# Nanobody mutants against a Corynebacterium plasmid maintenance system killer protein

Target, the killer protein or one domain of it: MEFRRNSLRRFHTNGVPPKYIPPELRAAARRKLVMIARATNINDLRIPPANHLERLSGNLDGYYSIRVNAQWRIIFIWTEKGAVDVEFTDYHH

Starting nanobody, numbered sequentially along the chain: QVQLVESGGGLVQPGGSLRLSCAASGSTFKINNMGWYRQAPGKQRELVAHIFKDGATAYADSVKGRFTISRDNAKNTVYLQMNSLKPEDTAVYYCNEKRTLPGGDGYSFRGFKSSWGQGTQVTVSS

Predicted starting complex, target first:
Amino acid sequence: MEFRRNSLRRFHTNGVPPKYIPPELRAAARRKLVMIARATNINDLRIPPANHLERLSGNLDGYYSIRVNAQWRIIFIWTEKGAVDVEFTDYHH
Amino acid sequence: QVQLVESGGGLVQPGGSLRLSCAASGSTFKINNMGWYRQAPGKQRELVAHIFKDGATAYADSVKGRFTISRDNAKNTVYLQMNSLKPEDTAVYYCNEKRTLPGGDGYSFRGFKSSWGQGTQVTVSS
Repeated sequence: MEFRRNSLRRFHTNGVPPKYIPPELRAAARRKLVMIARATNINDLRIPPANHLERLSGNLDGYYSIRVNAQWRIIFIWTEKGAVDVEFTDYHH
Repeated sequence: QVQLVESGGGLVQPGGSLRLSCAASGSTFKINNMGWYRQAPGKQRELVAHIFKDGATAYADSVKGRFTISRDNAKNTVYLQMNSLKPEDTAVYYCNEKRTLPGGDGYSFRGFKSSWGQGTQVTVSS
């Protein structure tokens, strides 16, 4: 699993939270990162349904996302090496 | 502003080869991730290959071992070498640039940008 930013990689591996992730979401975000790291097929991420796995369009065409809450998502590209370009983002219209 | 122009598509028989090129105009090419996507009629656009700004690569399972993505930062060009072509590879192939997010407070969805080319047709027909 490859990350867009070193701070998110460190959060996944060492538990050191980056400042941009709200404190109340850090536990949930880390659990979702573990789910992505363990997935062997993109469809593994449809469970639990609350992930709301979707393919994105527009500026993020080519990405998948799973939700952390109503506003925040983890986005990534899915490849033979698993998830790459992994990022935590504020998805707000 | 980045503009992407694909070339090298065409008609080829199964087992044949093609090399696609994507010329990028813009001062940020070498710091951005690039990719190739394809869309067959009636299907969603799908990843083919991705190349990171540092040169690391990743592929869709369906093309692994047959396709190779590369970049030439001096020419602002991304290539896709396609070997052992199959009828299921028939699609319009698009070049894509994904900008790296700026540091600091640029983490919103609206801070993610990508650019797409117009596409080049690849037809693999028996």

All structures and outcomes here are computed predictions, not measurements of binding.

## 1. Position 57

With proline in place of Thr57 in the nanobody's CDR2, predicted binding was stronger. The starting design had no reliable docked arrangement, and Pro57 made no consistent contact with the target, so contacts did not explain the gain. Proline may have helped by restricting the backbone. This mutant became the incumbent, the best design so far.

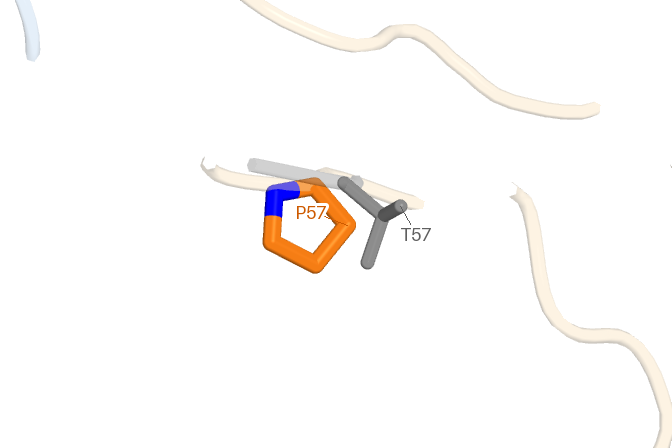
Proline in place of Thr57, with no target residue near enough to draw; close-ups show old side chains in gray, new ones in orange and target residues in blue. In every panel, a dashed line is a polar contact in that particular model; the text goes by what most predictions agree on, which may be fewer bonds.

## 2. Position 58

Asparagine in place of Ala58, also in CDR2, made the modelled interaction far weaker. Alanine had rested against the target's Thr79 and Val84, whereas the mutant could not be placed with confidence. A larger, polar side chain probably fitted poorly there. Ala58 stayed.

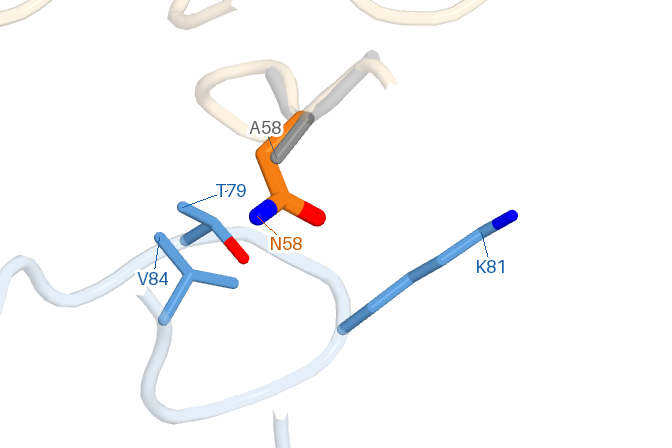
Asparagine in place of Ala58, overlaid on the earlier design's pose, with target Thr79, Lys81 and Val84.

## 3. Position 109

The modelled interaction got stronger with isoleucine in place of Phe109 in CDR3. Both residues lay against the target's Leu60 and Tyr91 and paired backbones with its Asp90. Isoleucine gave up contact with target His92 and a backbone hydrogen bond to Thr89. Elsewhere, the binder's Ser114 gained a backbone hydrogen bond to target Asn59, while its Phe112 left target Glu87. The smaller hydrophobic side chain may have let the loop settle better. Ile109 was kept.

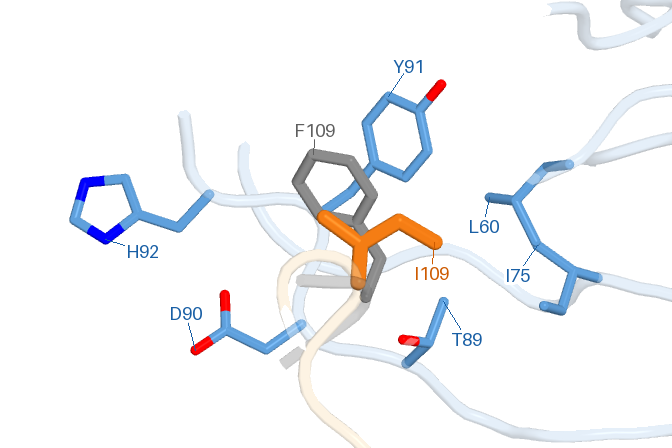
Isoleucine in place of Phe109, with target Leu60, Ile75, Thr89, Asp90, Tyr91 and His92.

## 4. Position 105

Glycine in place of Asp105 in CDR3 left predicted binding essentially unchanged. Either residue only grazed the target's Arg5, suggesting that the acidic side chain contributed little. A new hydrogen bond from binder Gln44 to target Arg55 brought no evident benefit, and the incumbent stood.

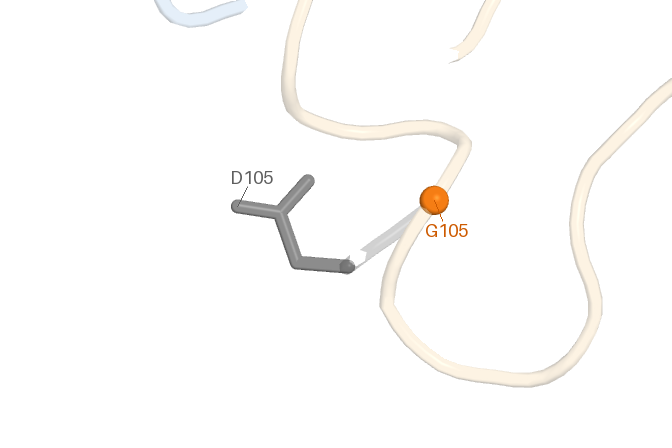
Glycine in place of Asp105, with no target residue near enough to draw.

## 5. Positions 52, 105 and 107

This mutant combined asparagine in place of Phe52 in CDR2 with glycine in place of Asp105 and isoleucine in place of Tyr107 in CDR3. Predicted binding was stronger, and all three were carried forward.

Position 52 traded packing against the target's Val84 and Asp85 for a hydrogen bond to its Glu2. Position 107 shifted from target Tyr20 to Glu87 while keeping its contact with Arg5 and backbone pairing with Asp90. Gly105 remained peripheral. The binder also gained a hydrogen bond from Asn33 to target Asp85, a salt bridge from Arg45 to target Asp61, and packing of His50 on target Val84, although Ala58 left that valine. Glycine alone had been neutral, which pointed toward the other mutations without separating them.

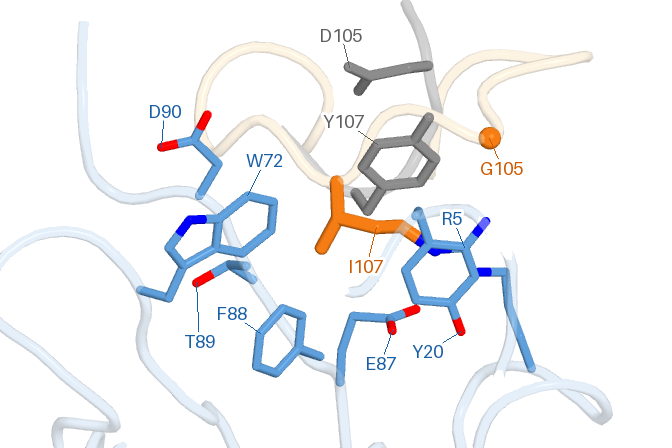
Isoleucine in place of Tyr107 and glycine in place of Asp105, with target residues including Arg5, Tyr20, Glu87 and Asp90.

## 6. Position 57

Predicted binding was much weaker with glutamine in place of Pro57. Proline's backbone had by now formed a hydrogen bond to the target's Lys81, and glutamine preserved it. However, the binder's Ala58 lost its packing on Lys81, and its Ile107 left target Glu87. Proline's rigidity plausibly helped position its neighbours, and it was retained.

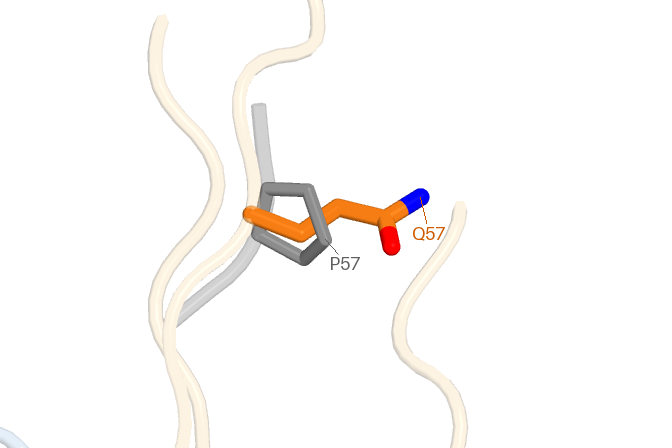
Glutamine in place of Pro57, with no target residue near enough to draw.

## 7. Position 98

Asparagine in place of Lys98, at the base of CDR3, strengthened the modelled interaction. Lysine had reached the target's Ile77 and the backbone of its Asp61, and had bonded to its Arg4 through the main chain. Asparagine instead hydrogen-bonded to Arg4 with its side chain and to the backbone of target Asn59, still touching target Tyr63. A short, neutral amide may suit the surroundings of Arg4 better than another positive charge. Although binder Asn52 lost its bond to target Glu2, this became the incumbent.

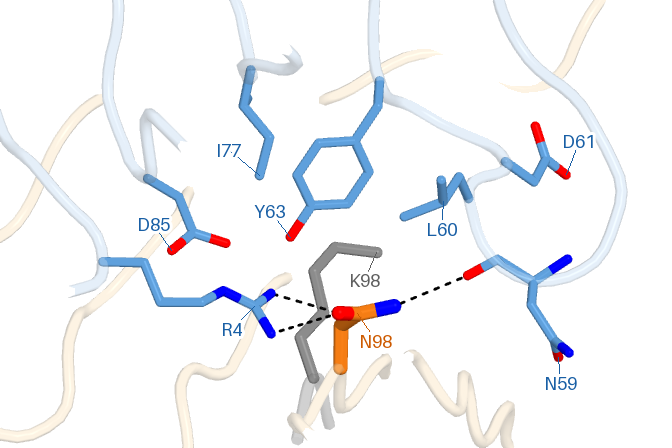
Asparagine in place of Lys98, with target residues including Arg4, Asn59, Asp61, Tyr63 and Ile77.

## 8. Positions 33 and 101

Lysine in place of Asn33 in CDR1, together with proline in place of Leu101 in CDR3, gave stronger predicted binding. Asparagine's hydrogen bond to the target's Asp85 gave way to lysine lying against both Asp85 and Arg4, despite sharing the arginine's charge. Neither residue at 101 made lasting contact. The binder's Asn52 recovered its bond to target Glu2, and its Ile107 moved from target Tyr20 and Trp72 back to Arg5 and Glu87. Lysine's reach, a stiffer loop or both could have been responsible. Both mutations were kept.

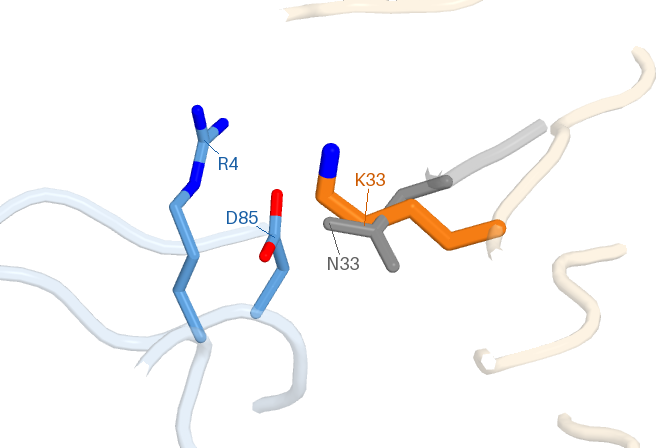
Lysine in place of Asn33, with target Arg4 and Asp85.

## 9. Position 108

The modelled interaction was about as strong with threonine in place of Ser108 in CDR3. Both merely brushed the target's Thr89 and Asp90, so the extra methyl group apparently had little to engage. The binder gained a backbone hydrogen bond from Gly103 to target Arg5 but lost one from Ile109 to Thr89. Ser108 stayed.

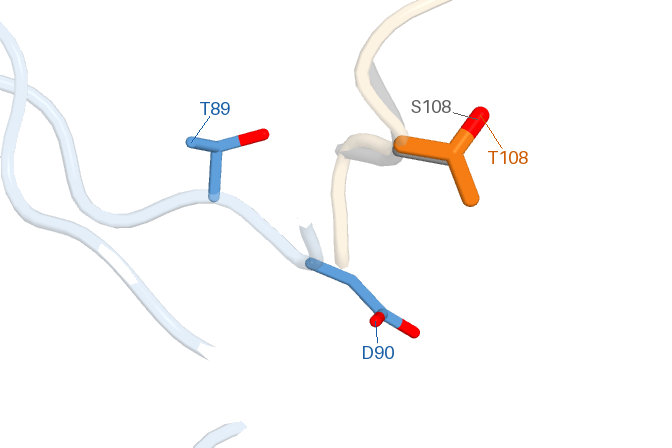
Threonine in place of Ser108, with target Thr89 and Asp90.

## 10. Position 33

Serine in place of Lys33 weakened the modelled interaction. It removed the like-charge pairing with the target's Arg4, but also the packing there, and hardly reached target Asp85. Binder Asn98 and Thr100 both lost their hydrogen bonds to Arg4, and new bonds nearby did not compensate. The long lysine may have helped hold that arginine in position. The incumbent was unchanged.

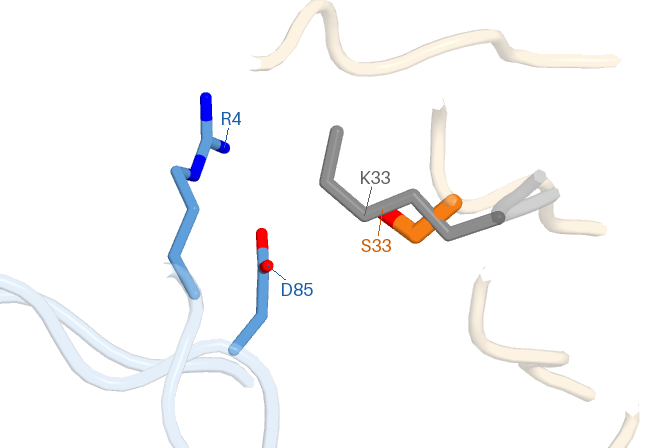
Serine in place of Lys33, with target Arg4 and Asp85.

## 11. Position 98

With arginine in place of Asn98, predicted binding was weaker. Like the original lysine, arginine reached the target's Ile77 and the backbone of its Asp61, sacrificing asparagine's hydrogen bonds to target Arg4 and Asn59. Both long, positive residues had now fared worse than the short amide, consistent with a preference for a neutral partner beside Arg4. Asn98 remained.

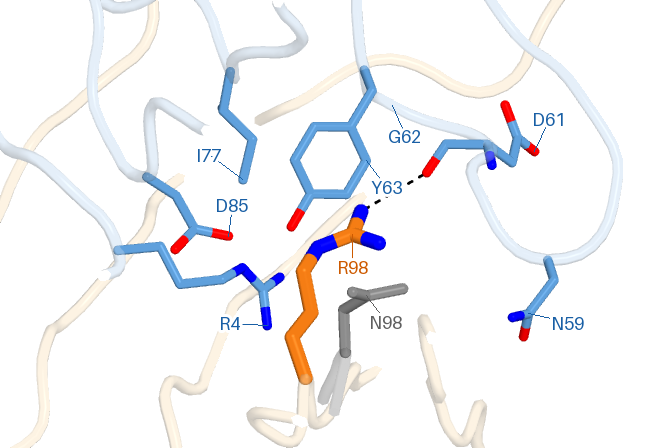
Arginine in place of Asn98, with target residues including Arg4, Asn59, Asp61, Tyr63 and Ile77.

## 12. Positions 99, 105 and 113

Three CDR3 mutations, asparagine in place of Arg99, glutamate in place of Gly105 and tyrosine in place of Lys113, together made predicted binding weaker. Positions 99 and 113 stayed in marginal contact with the target's Arg4 and Asn59, respectively. Glu105 lost glycine's backbone hydrogen bond to target Arg5. That was the one visible loss, but it could not be established as the cause. None was kept.

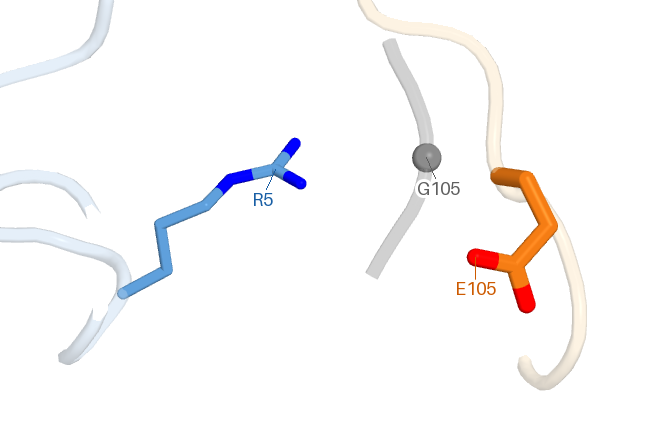
Glutamate in place of Gly105, with target Arg5.

## 13. Positions 29, 57 and 109

The modelled interaction got far weaker with serine in place of Phe29 in CDR1, alanine in place of Pro57 and proline in place of Ile109. Position 29 made no regular contact either way. Ala57 lost the bond to the target's Lys81. Pro109 still touched target Tyr91 but lost Leu60 and the backbone bonds to Thr89 and Asp90, picking up one to Asn59. Proline lacks a backbone NH, which could have disrupted the strand-like pairing, though blame could not be assigned to one mutation. The incumbent stood.

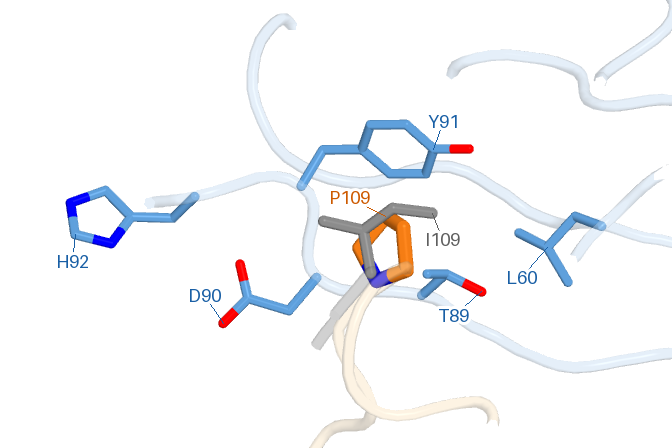
Proline in place of Ile109, with target Leu60, Thr89, Asp90, Tyr91 and His92.

## 14. Positions 57 and 59

Glutamate in place of Pro57 and tryptophan in place of Tyr59, both in CDR2, left predicted binding much weaker. Glu57 lost the bond to the target's Lys81. Tyrosine had paired backbones with target Glu80, whereas tryptophan only skimmed Thr79 and Glu80. Binder Lys33 and Tyr37 also left target Arg4 and Gly62, respectively. Lost rigidity, added bulk or an acid near Glu80 might have displaced this segment. Both mutations were discarded.

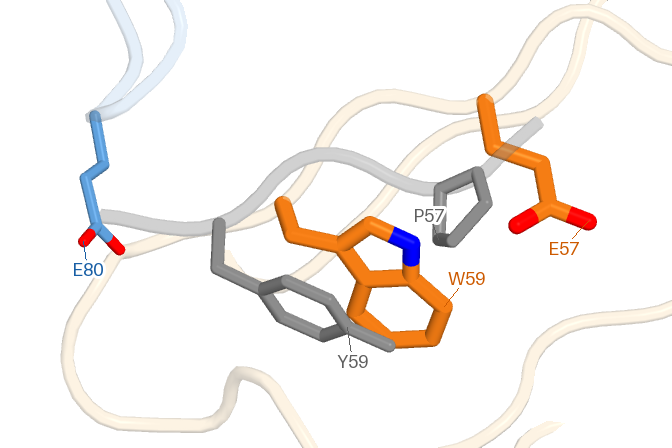
Tryptophan in place of Tyr59 and glutamate in place of Pro57, with target Glu80.

## 15. Position 112

Predicted binding became far weaker with asparagine in place of Phe112 in CDR3. The aromatic ring had nestled among the target's Arg4, Leu60, Ile75, Glu87 and Thr89. Asparagine kept the backbone hydrogen bond to target Asn59 but touched only that residue. The ring had probably served as a hydrophobic anchor, and a new salt bridge from binder Lys33 to target Asp85 did not make up for it. Phe112 stayed.

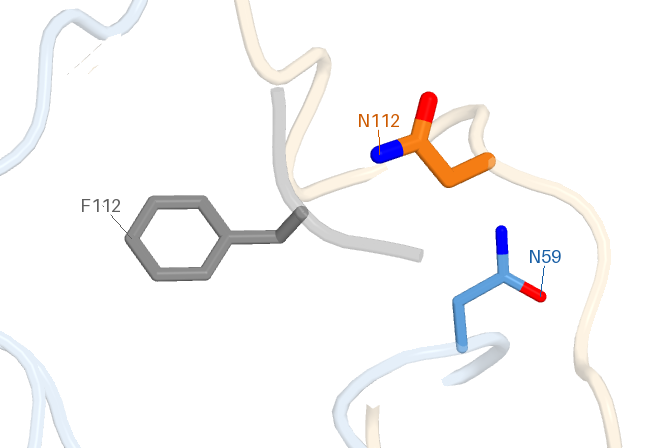
Asparagine in place of Phe112, with the old binder overlaid on the new pose and target Asn59 drawn.

## 16. Position 99

Tyrosine in place of Arg99 made no appreciable difference to the modelled interaction. Each scarcely met the target's Arg4, suggesting a tolerant position. Binder Lys33 lost its packing on Arg4, and binder Arg45 its salt bridge to target Asp61, without evident cost. The incumbent was retained.

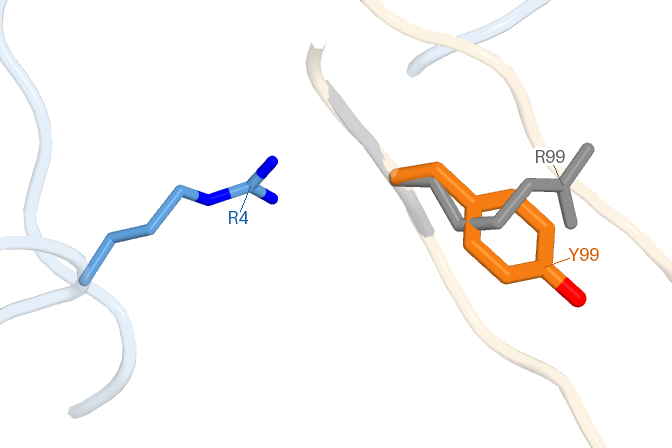
Tyrosine in place of Arg99, with target Arg4.

## 17. Position 33

With threonine in place of Lys33, the modelled interaction was much weaker. Threonine hydrogen-bonded to the target's Asp85 but no longer reached its Arg4. The binder's Tyr37, Arg45 and Asn52 lost contacts with target Gly62, Arg55 and Glu2, respectively, and its Lys64 came near the similarly charged target Lys81. As with serine, a short side chain seemed unable to support the wider arrangement. Lys33 was kept.

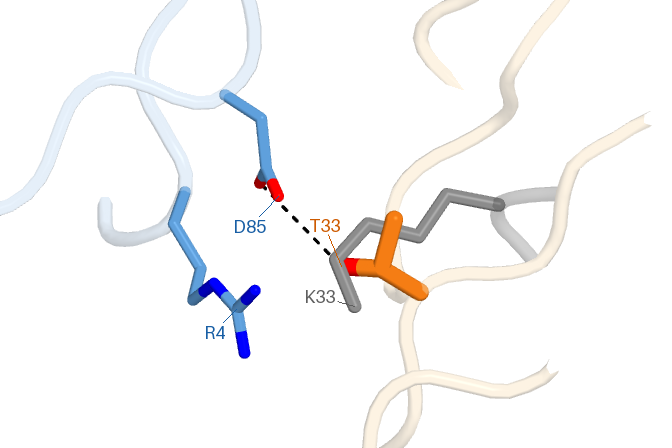
Threonine in place of Lys33, with target Arg4 and Asp85.

## 18. Positions 104 and 105

Predicted binding held roughly steady with aspartate in place of Gly104 and valine in place of Gly105 in CDR3. Gly104 had only brushed the target's Arg5 and Tyr20, while aspartate lay against Tyr20 and hydrogen-bonded to target Ser7. Val105 preserved the backbone bond to Arg5. Why the added contacts brought no gain was unclear, and neither mutation was adopted.

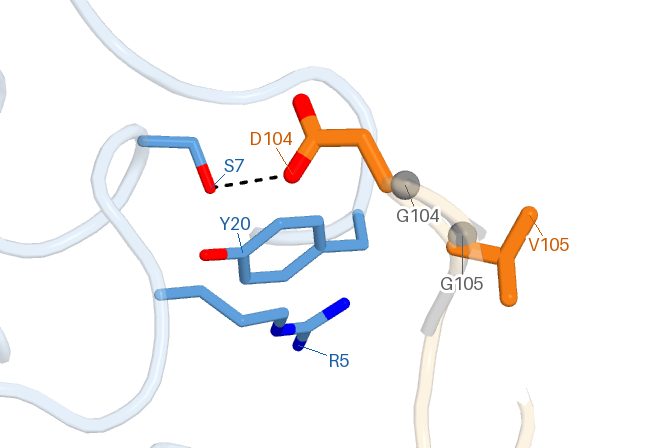
Aspartate in place of Gly104 and valine in place of Gly105, with target Arg5, Ser7 and Tyr20.

## The resulting design

Mutant 8 was the best overall, with a confidently modelled interface and far stronger predicted binding than the start. It carried Lys33, Asn52, Pro57, Asn98, Pro101, Gly105, Ile107 and Ile109.

Final sequence: QVQLVESGGGLVQPGGSLRLSCAASGSTFKINKMGWYRQAPGKQRELVAHINKDGAPAYADSVKGRFTISRDNAKNTVYLQMNSLKPEDTAVYYCNENRTPPGGGGISIRGFKSSWGQGTQVTVSS

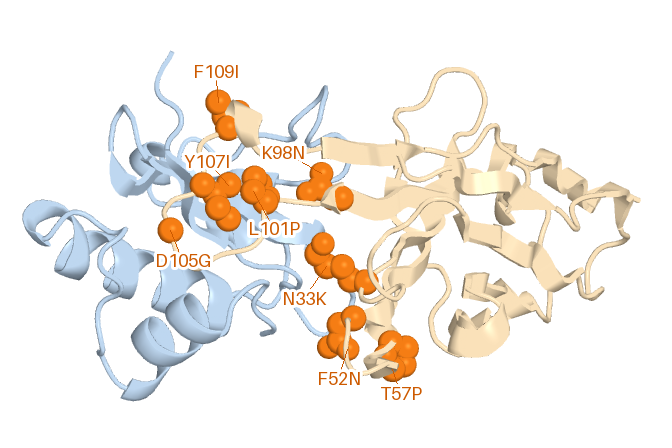
The final complex, with the target in pale blue, the binder in pale orange and side chains that differ from the start as orange spheres.

## What the predictions favored

In CDR3, the predictions favored an aromatic anchor, Phe112, against the target's Leu60 and Ile75. Binder positions 107 and 109 paired backbones with target Asp90. Isoleucine outperformed phenylalanine at 109, while isoleucine at 107 was tested only in combination.

Around the target's Arg4, they favored a short, neutral hydrogen-bonding residue at binder position 98 and a long lysine at 33, spanning Arg4 and Asp85 despite the nearby like charge.

Along the target's Thr79 to Lys81, they favored a rigid Pro57 and a small Ala58, with binder Tyr59 pairing backbones with target Glu80. The binder's Leu47 and His50 covered target Ile77, and its Asn52 bonded to target Glu2.

The single mutations to avoid were serine or threonine at 33, glutamine at 57, asparagine at 58 or 112, and a long positive residue at 98. Proline at 109 and tryptophan at 59 were suspect, but appeared only alongside the loss of Pro57. Mutations at the peripheral binder positions 99, 104, 105 and 108 offered no predicted gain by themselves.